# Mutating an antibody Fv against an unannotated bacterial protein

The surface this antibody covers, on an unannotated bacterial protein, centres on a loop carrying arginine, proline and histidine and on the helix that follows it. To one side, helix and strand residues form a largely hydrophobic patch. Neighbouring loops add a tryptophan and several polar groups.

The target sequence, possibly one domain of a larger protein: MADPIIPVVLWRPHCPFCRMLFSGIEQHGLKVELRNIWEDDEARTLLNQRIGSETVPSVLVGDEILVNPSITELMAVMREANK

The starting Fv: VH: EVQLVESGGGLVQPGGSLRLSCAASGFDMSSFAMNWVRQAPGKGLEWVGEIFIELLGYTTHYAESVKGRFTISRDDSKNSLYLQMNSLKTEDTAVYYCARLEQTPGDDDPGYIELDPWGQGTTVTVSS VL: DIVMTQTPLSLSVTPGQPASISCKSSQSLQDDNGYTYLNWVLQKPGQSPQRLIYEVSNKASGVPDRFSGSGSGTDFTLKISRVEAEDVGVYYCMQELGFITFGQGTKLEIK

A model of the two together, with the target as the first chain:
């Protein structure tokens, strides 16, 4: 049986949209990995490579990247990816 | 009532240490990033540092002027924020405020970030 | 660090007259999502600072209609259309795009 995909949330301090997403993550008990692009040069580089900017929050779900998703959008993508 | 109350200020000699506390009431501190801001006599506001929530690994950041000398910590079970100040300098003389980083989201709106509330402040005097 | 520069540093205003405070940042305060990280804070005499305006132009709860904020990018303005005695204090702009920094403050006095 395949392990469920753990989304990777790329975020930064002082990000209102990040906080909105974090609130949804906690509310739904979603298990995620968090990478702070201000402290994690590898994550910052990855984000620029994937989307050409430092727009956060951005969420990696397997091979997909979601730019500034709602919790509803994230959960929908997660459901599809874990099929 | 949402409130922050600082304590622990006093007179200390250069090179000394002091620990400030900030007690939160009327809200659950564990849900919020917290900040220290200081104000030297007759001067403007200067950000000192921040500490984030448990989900974010209690990440801390500091102003360059205090980095390596000051440490921010929190104890969410006591609804309390702390500032450990080491190797104090006369330039650290100030009123120290704690402040909550508040976000007030709407339905589909992330809301806005602001510092609210602020505590009343506690005075630190570094003098020989 | 993002430098915030306020002008003037001091204002003396006759009650009922307007006041205007400028705040300039060393770089744009707008992120890729369109959020602009500019707030205004008021410190009344003998009090701790308090929120006033968030994200450029939105008044915090309880702030009178005579206060308004405007601007974009690097140039921002706080206006008081008719200054009242209770408006005395020091006004700070602050930014949160990077690590928090404040302007120098503008002291508003009644003459």
């Amino acid at each position: 049986m395949a392990d469920p995909i753990i989304p990777v949330v790329l975020w930064r301090p002082h990000c209102p949209f990040c906080r909105m997403l974090f609130s949804g993550i906690e509310q739904h008990g979603l298990k995620v990995e968090l990478r702070n692009i201000w402290e994690d040069d590898e994550a910052r580089t990855l984000l620029n490579q994937r989307i050409g900017s430092e727009t956060v929050p951005s969420v990696l779900v397997g091979d997909e990247i979601l730019v500034n998703p709602s919790i509803t959008e994230l959960m929908a993508v997660m459901r599809e990816a874990n099929k | 009532e949402v409130q922050l109350v600082e304590s622990g200020g006093g007179l200390v000699q250069p090179g000394g240490s002091l620990r400030l506390s900030c007690a939160a009431s009327g809200f659950d501190m564990s849900s919020f990033a917290m900040n220290w801001v200081r104000q030297a006599p007759g001067k403007g506001l200067e950000w000192v540092g921040e500490i984030f929530i448990e989900l974010l690994g209690y990440t801390t950041h500091y102003a360059e002027s205090v980095k390596g000398r000051f440490t921010i910590s929190r104890d969410d079970s006591k609804n309390s924020l702390y500032l450990q100040m080491n190797s104090l300098k006369t330039e650290d003389t100030a009123v120290y405020y704690c402040a909550r980083l508040e976000q007030t989201p709407g339905d589909d709106d992330p809301g806005y970030i602001e510092l609210d509330p602020w505590g009343q402040g506690t005075t630190v005097t570094v003098s020989s | 660090d993002i430098v915030m520069t306020q002008t003037p540093l001091s204002l003396s205003v006759t009650p009922g007259q307007p006041a205007s405070i400028s705040c300039k940042s060393s770089q744009s305060l707008q992120d890729d999502n369109g959020y602009t990280y500019l707030n205004w804070v008021l410190q009344k005499p003998g009090q701790s600072p308090q929120r006033l305006i968030y994200e450029v132009s939105n008044k915090a709860s309880g702030v009178p209609d005579r206060f308004s904020g405007s601007g974009s990018g690097t140039d921002f303005t706080l206006k008081i259309s008719r200054v009242e005695a209770e408006d005395v204090g020091v006004y700070y702009c602050m930014q949160e795009l990077g690590f928090i920094t404040f302007g120098q403050g503008t002291k508003l006095e009644i003459k």

All structures and binding outcomes here are computed predictions, and none comes from an experiment. Binder residues carry H: for the heavy chain or L: for the light chain, while target residues have no prefix. Numbering runs sequentially along each chain. Each candidate is built on, and compared with, the best design so far, called the reference.

## Candidate 1: H:L55T

H:Leu55, in CDR-H2, rests against Phe22, Glu26 and Leu34. With threonine in its place, the candidate comes out behind in the prediction. No reliable binding geometry emerges, but a shorter, more polar side chain probably covers this patch poorly.

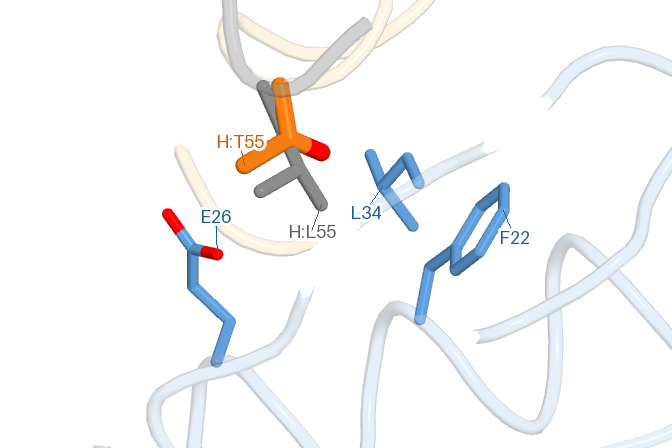
H:L55T beside Phe22, Glu26 and Leu34, with the old side chain in gray, the new one in orange and target residues in blue. Throughout, dashed lines are the polar contacts of just the one model drawn; the description keeps to bonds found in a majority of the models.

## Candidate 2: H:D109G

H:Asp109, in CDR-H3, only grazes Met20. Changing it to glycine is predicted to diminish binding, and the complex cannot be modelled with confidence. So faint a contact hardly explains the loss; glycine may loosen the loop.

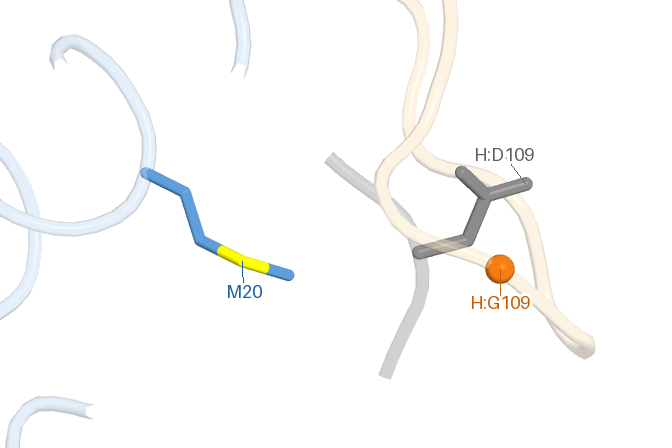
H:D109G near Met20, with the candidate laid onto the reference pose.

## Candidate 3: H:P110S + L:N33Q

H:Pro110, in CDR-H3, lies against Pro16, Phe17 and Met20. L:Asn33, in CDR-L1, touches Phe17 and hydrogen-bonds to Asn68 and the Val56 backbone. Serine and glutamine at these positions bring a predicted loss. The binder's placement becomes uncertain, and either mutation could be responsible.

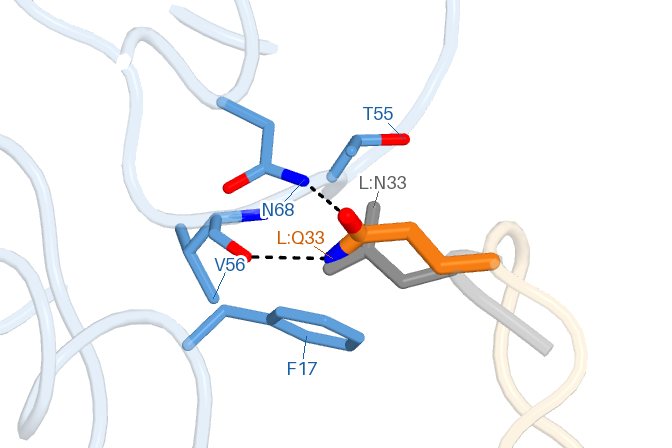
L:N33Q among Phe17, Thr55, Val56 and Asn68.

## Candidate 4: H:L56H + H:G106K

H:Leu56, in CDR-H2, contacts Trp11 and Phe22, while H:Gly106, in CDR-H3, brushes Met20. The histidine and lysine pair falls behind in the prediction, with no trustworthy pose. Polar histidine may suit the aromatic patch poorly, or lysine may disturb CDR-H3.

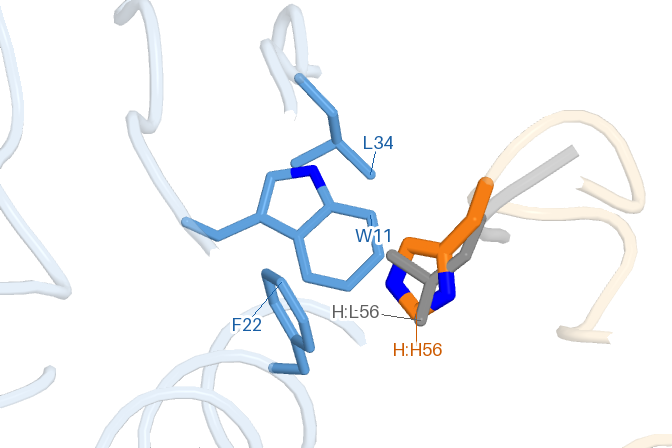
H:L56H beside Trp11, Phe22 and Leu34.

## Candidate 5: H:L55F

Phenylalanine now replaces H:Leu55, the neighbour of Phe22, Glu26 and Leu34. The result is a predicted gain, and this becomes the reference. The ring keeps those contacts and also reaches Ile25. Taken with the threonine result, this suggests that the patch rewards a larger nonpolar surface, which shields more of it from water.

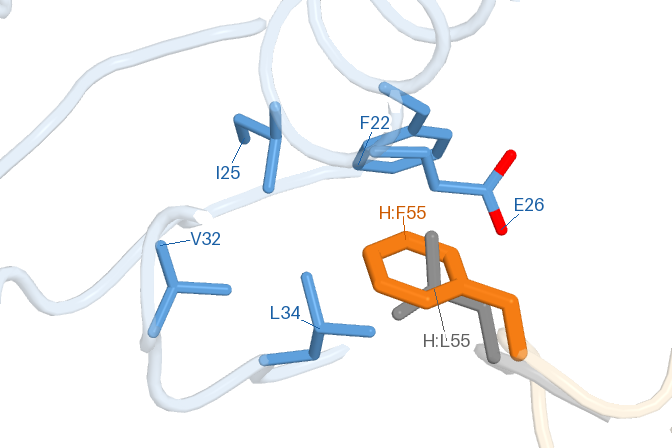
H:L55F with Phe22, Ile25, Glu26 and Leu34.

## Candidate 6: H:P110G

H:Pro110, which meets Pro16 and Phe17 in the reference, becomes glycine. This mutation alone diminishes predicted binding. Glycine merely skims Phe17 and Met20, H:Gln103 loses its hydrogen bond to the Pro16 backbone, and framework residue H:His61 leaves Pro13. Proline's ring restricts the backbone, so it probably supplies loop shape as well as contact.

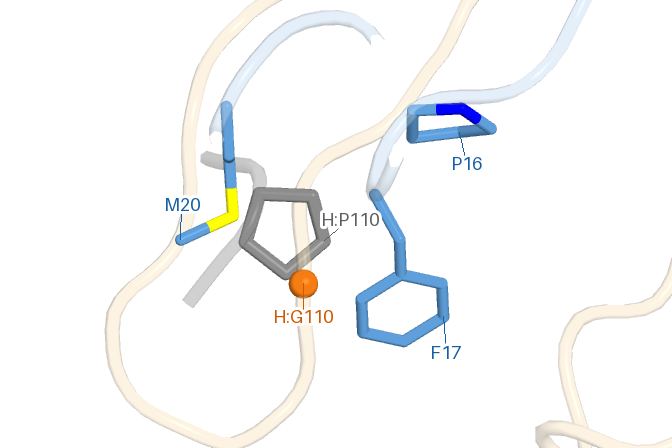
H:P110G near Pro16, Phe17 and Met20.

## Candidate 7: H:L101I + H:P110E

In CDR-H3, isoleucine replaces H:Leu101, currently without a lasting target contact, and glutamate replaces H:Pro110 at Pro16 and Phe17. The prediction puts the pair behind. Neither new residue holds onto the target. H:Glu102 gains a salt bridge to Arg19, but H:Gln103 and H:Ile113 lose contacts with Pro16, suggesting an unfavorable loop rearrangement.

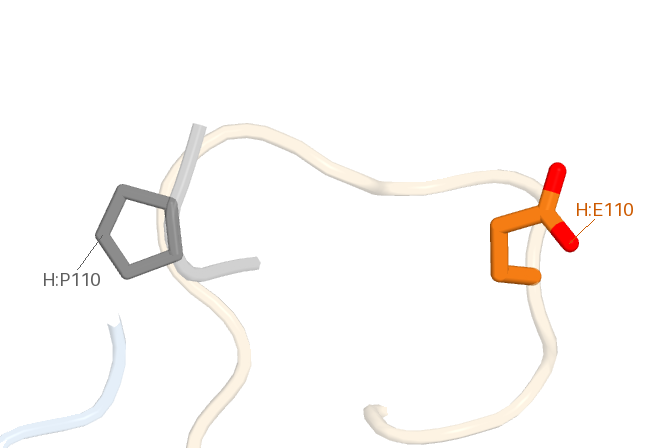
H:P110E, with the old binder laid onto the new pose and no target residue close enough to draw.

## Candidate 8: H:G106H + L:F99Y

H:Gly106, at the fringe of Met20, becomes histidine, and L:Phe99, set against Trp38 from CDR-L3, becomes tyrosine. Predicted binding is about level, so the reference stays. Tyrosine preserves the Trp38 contact and histidine finds no steady partner, which may be why little changes.

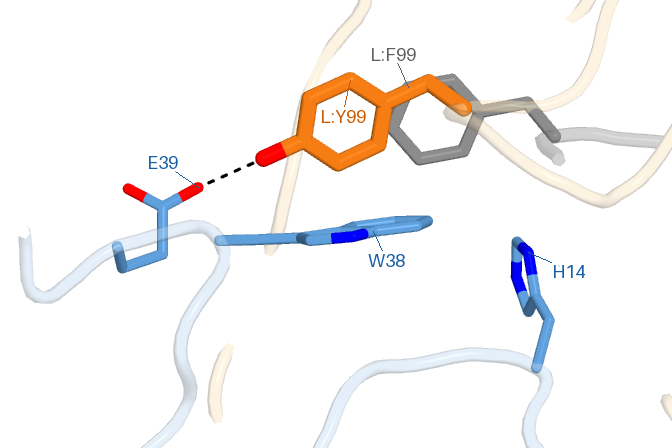
L:F99Y with His14, Trp38 and Glu39.

## Candidate 9: L:D32N + L:G98E

L:Asp32, in CDR-L1, touches and hydrogen-bonds to Thr55, and the backbone of L:Gly98, in CDR-L3, bonds to His14. Asparagine and glutamate here leave the prediction essentially unchanged and are not kept. L:Asn32 adds a hydrogen bond to Ser53, whereas L:Glu98 loses the His14 bond and just brushes Trp38. Other binder residues close in on His14, so the changes may offset each other.

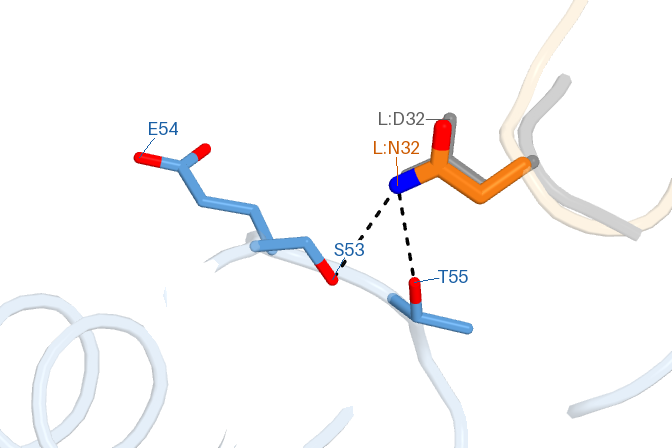
L:D32N beside Ser53, Glu54 and Thr55.

## Candidate 10: H:P105I + L:N33R

Isoleucine replaces H:Pro105, a CDR-H3 residue with no stable contact, and arginine replaces L:Asn33 at Phe17, Val56 and Asn68. The candidate roughly ties in the prediction, and the reference stands. Arginine reproduces asparagine's interactions and isoleucine scarcely reaches Arg19 and Met20, apparently adding little.

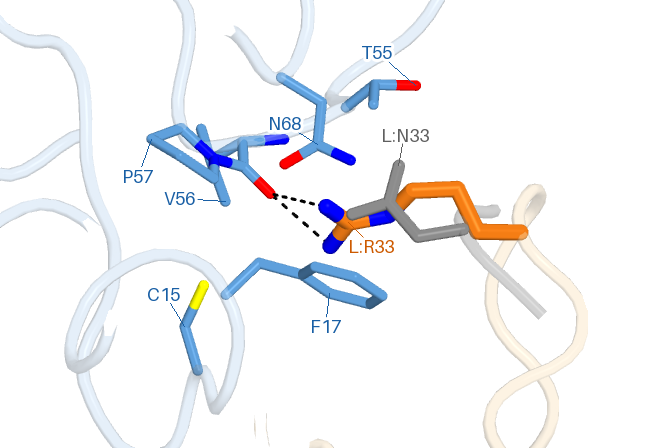
L:N33R among Phe17, Thr55, Val56 and Asn68.

## Candidate 11: H:L56K

Lysine takes the place of H:Leu56 against Trp11 and Phe22. A predicted loss follows. Lysine still touches both rings, but H:Phe55 parts from Glu26 and L:Gly98 loses its bond to His14. A likely cost is stripping water from a charged group in hydrophobic surroundings: a retained contact need not be a favorable one.

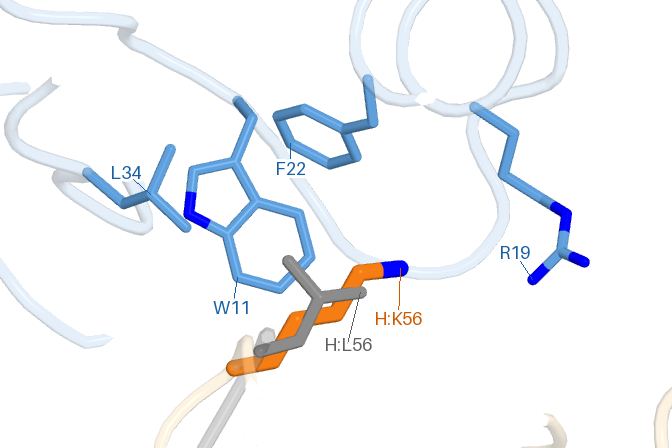
H:L56K with Trp11, Arg19, Phe22 and Leu34.

## Candidate 12: H:S31D + L:F99P

H:Ser31, in CDR-H1, has no consistent target contact, and L:Phe99 leans on Trp38. With aspartate and proline, the candidate comes out ahead in the prediction, and both are carried forward. H:Asp31 grazes Arg19 and L:Pro99 retains Trp38. H:His61 gains contact with Trp38, H:Leu101 with His14 and L:Tyr37 with Arg12, although L:Gly98 loses its His14 bond. Charge attraction or a reshaped CDR-L3 could explain the gain.

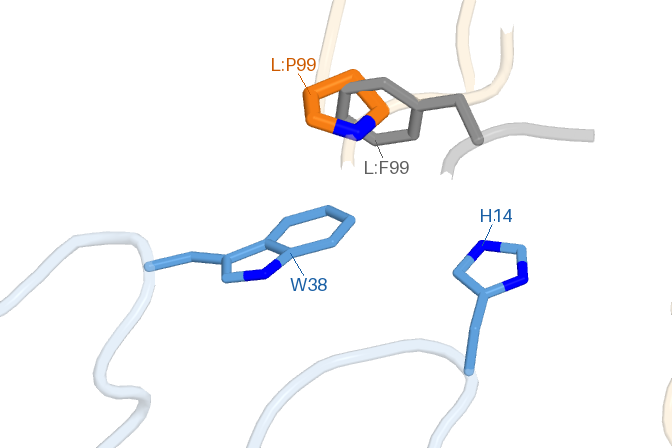
L:F99P near His14 and Trp38.

## Candidate 13: H:D31E

H:Asp31, just within reach of Arg19, is lengthened to glutamate. Predicted binding hardly moves, and aspartate stays. Glutamate touches Arg19 just as lightly, so extra reach with the same charge seems to offer nothing.

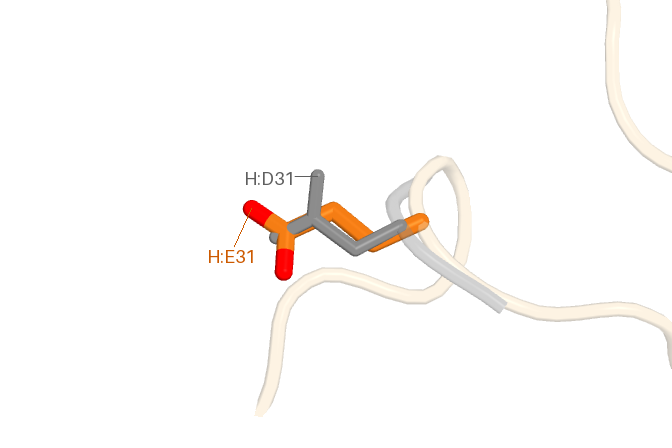
H:D31E, with no target residue near enough to be drawn.

## Candidate 14: L:E96A

L:Glu96, in CDR-L3, sits against His14 and hydrogen-bonds to it. Trimming it to alanine is predicted to boost binding, giving a new reference. The backbones of L:Ala96 and L:Gly98 bond to His14, L:Tyr37 touches it, and L:Asp31 forms a salt bridge with Arg12. Some contacts lapse, including H:Leu101 with His14 and H:Ile113 with Pro16. Removing a bulky charged group may let the light chain settle better around this loop.

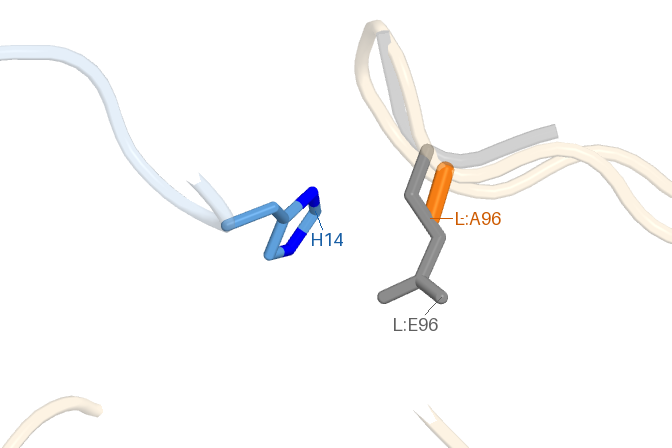
L:E96A next to His14.

## Candidate 15: H:F52P

H:Phe52, in CDR-H2, covers Pro13. Proline here leaves the candidate behind in the prediction. The position loses steady contact with the target, and a new hydrogen bond from L:Asp32 to Ser53 evidently does not compensate. Aromatic faces pair well with proline rings, so losing that pairing is a plausible cause.

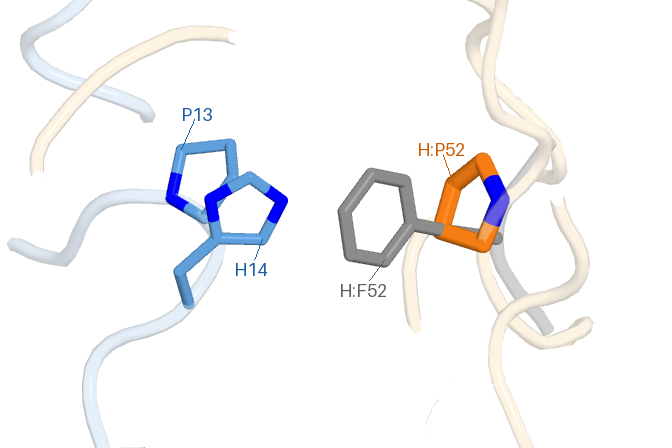
H:F52P beside Pro13 and His14.

## Candidate 16: H:P110F + H:G111Q

Phenylalanine replaces H:Pro110 at Pro16 and Phe17, and glutamine replaces H:Gly111, which lightly touches Pro16. Together they produce a predicted loss. Glutamine settles against Pro16, but phenylalanine makes no lasting contact. Hydrophobic bulk seems not to substitute for proline's shape, though removing the glycine may also matter.

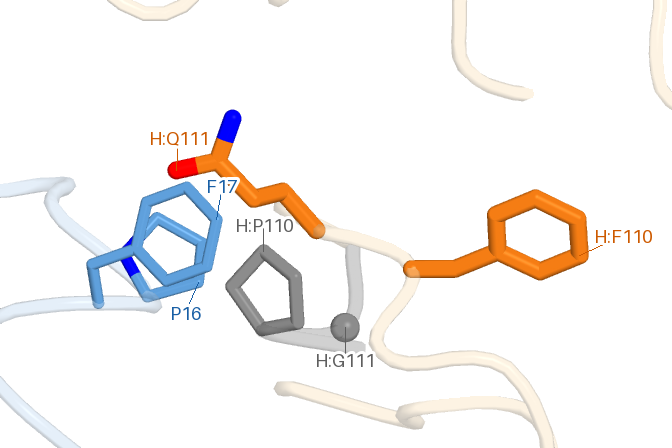
H:P110F + H:G111Q near Pro16 and Phe17, with the old binder laid onto the new pose.

## Candidate 17: L:N33M

L:Asn33, touching Phe17 and hydrogen-bonded to Asn68 and the Val56 backbone, becomes methionine. The prediction shows a gain, and the mutation joins the reference. Methionine gives up those bonds and lies against Phe17 and Asn68, while H:Ile113 regains Pro16 and L:Tyr37 leaves His14. Hydrogen bonds must compete with water, so nonpolar contact may be worth more here.

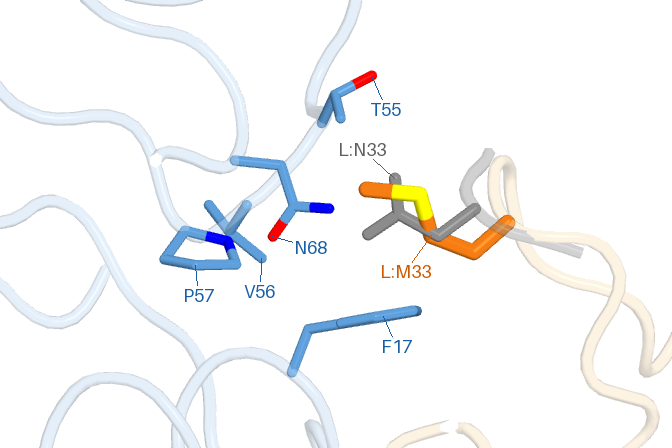
L:N33M among Phe17, Thr55, Val56 and Asn68.

## Candidate 18: H:L56V + H:Q103E

Valine replaces H:Leu56 at Trp11 and Phe22, and glutamate replaces H:Gln103, which lies along Arg19 from CDR-H3. The pair comes out ahead in the prediction and is kept. Valine retains both aromatic contacts and glutamate adds a salt bridge to Arg19, although H:Pro110 loses contact with Pro16 and Met20. The salt bridge is a plausible contributor, but neither mutation is tested alone.

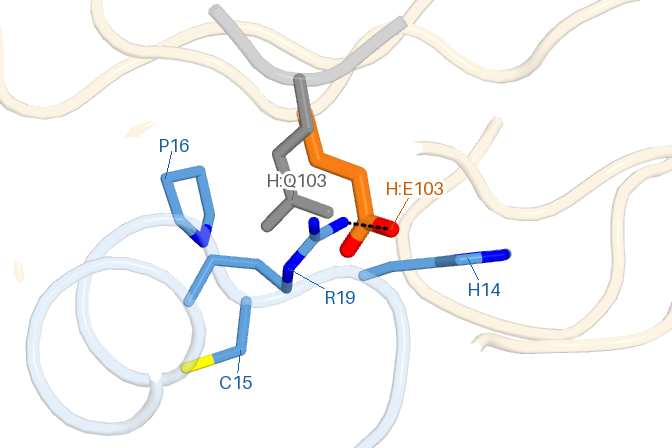
H:Q103E with His14, Cys15, Pro16 and Arg19.

## The resulting design

Candidate 18 is the best overall, carrying H:S31D + H:L55F + H:L56V + H:Q103E + L:N33M + L:E96A + L:F99P. It comes out far ahead of the starting design in the prediction, and its interface is modelled with confidence.

Its sequence: VH: EVQLVESGGGLVQPGGSLRLSCAASGFDMSDFAMNWVRQAPGKGLEWVGEIFIEFVGYTTHYAESVKGRFTISRDDSKNSLYLQMNSLKTEDTAVYYCARLEETPGDDDPGYIELDPWGQGTTVTVSS VL: DIVMTQTPLSLSVTPGQPASISCKSSQSLQDDMGYTYLNWVLQKPGQSPQRLIYEVSNKASGVPDRFSGSGSGTDFTLKISRVEAEDVGVYYCMQALGPITFGQGTKLEIK

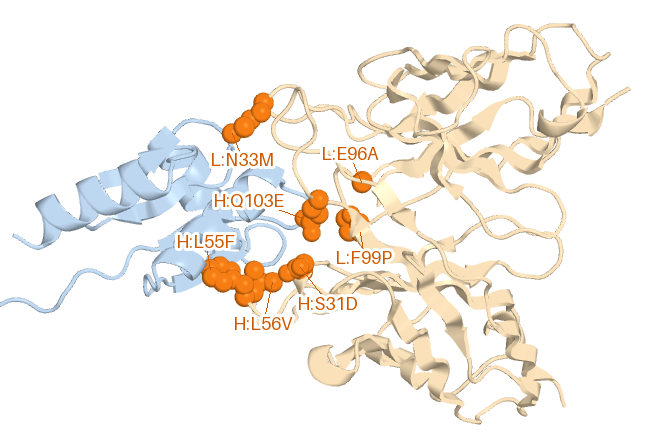
The whole final complex, with the target in pale blue, the binder in pale orange and side chains that differ from the start as orange spheres.

## What this target wants from a binder

The predictions favor nonpolar CDR-H2 side chains: a large ring at H:55 across Phe22, Ile25 and Leu34, leucine or valine at H:56 against Trp11 and Phe22, and an aromatic face at H:52 over Pro13. At Phe17, they favor proline at H:110 and methionine at L:33.

Around His14, they favor a small side chain at L:96, with hydrogen bonds supplied by the CDR-L3 backbone and H:Glu50. Phenylalanine, tyrosine and proline at L:99 all maintain contact with Trp38. The best design also meets the target's arginines with acidic residues, H:Glu103 and H:Asp31 at Arg19 and L:Asp31 at Arg12, although their individual contributions are not established.

The predictions argue against a small polar residue at H:55, lysine at H:56, proline at H:52 and glycine at H:109 or H:110. Every candidate that replaces H:Pro110 shows a predicted loss, which suggests preserving the shape of CDR-H3 while adjusting the side chains around it.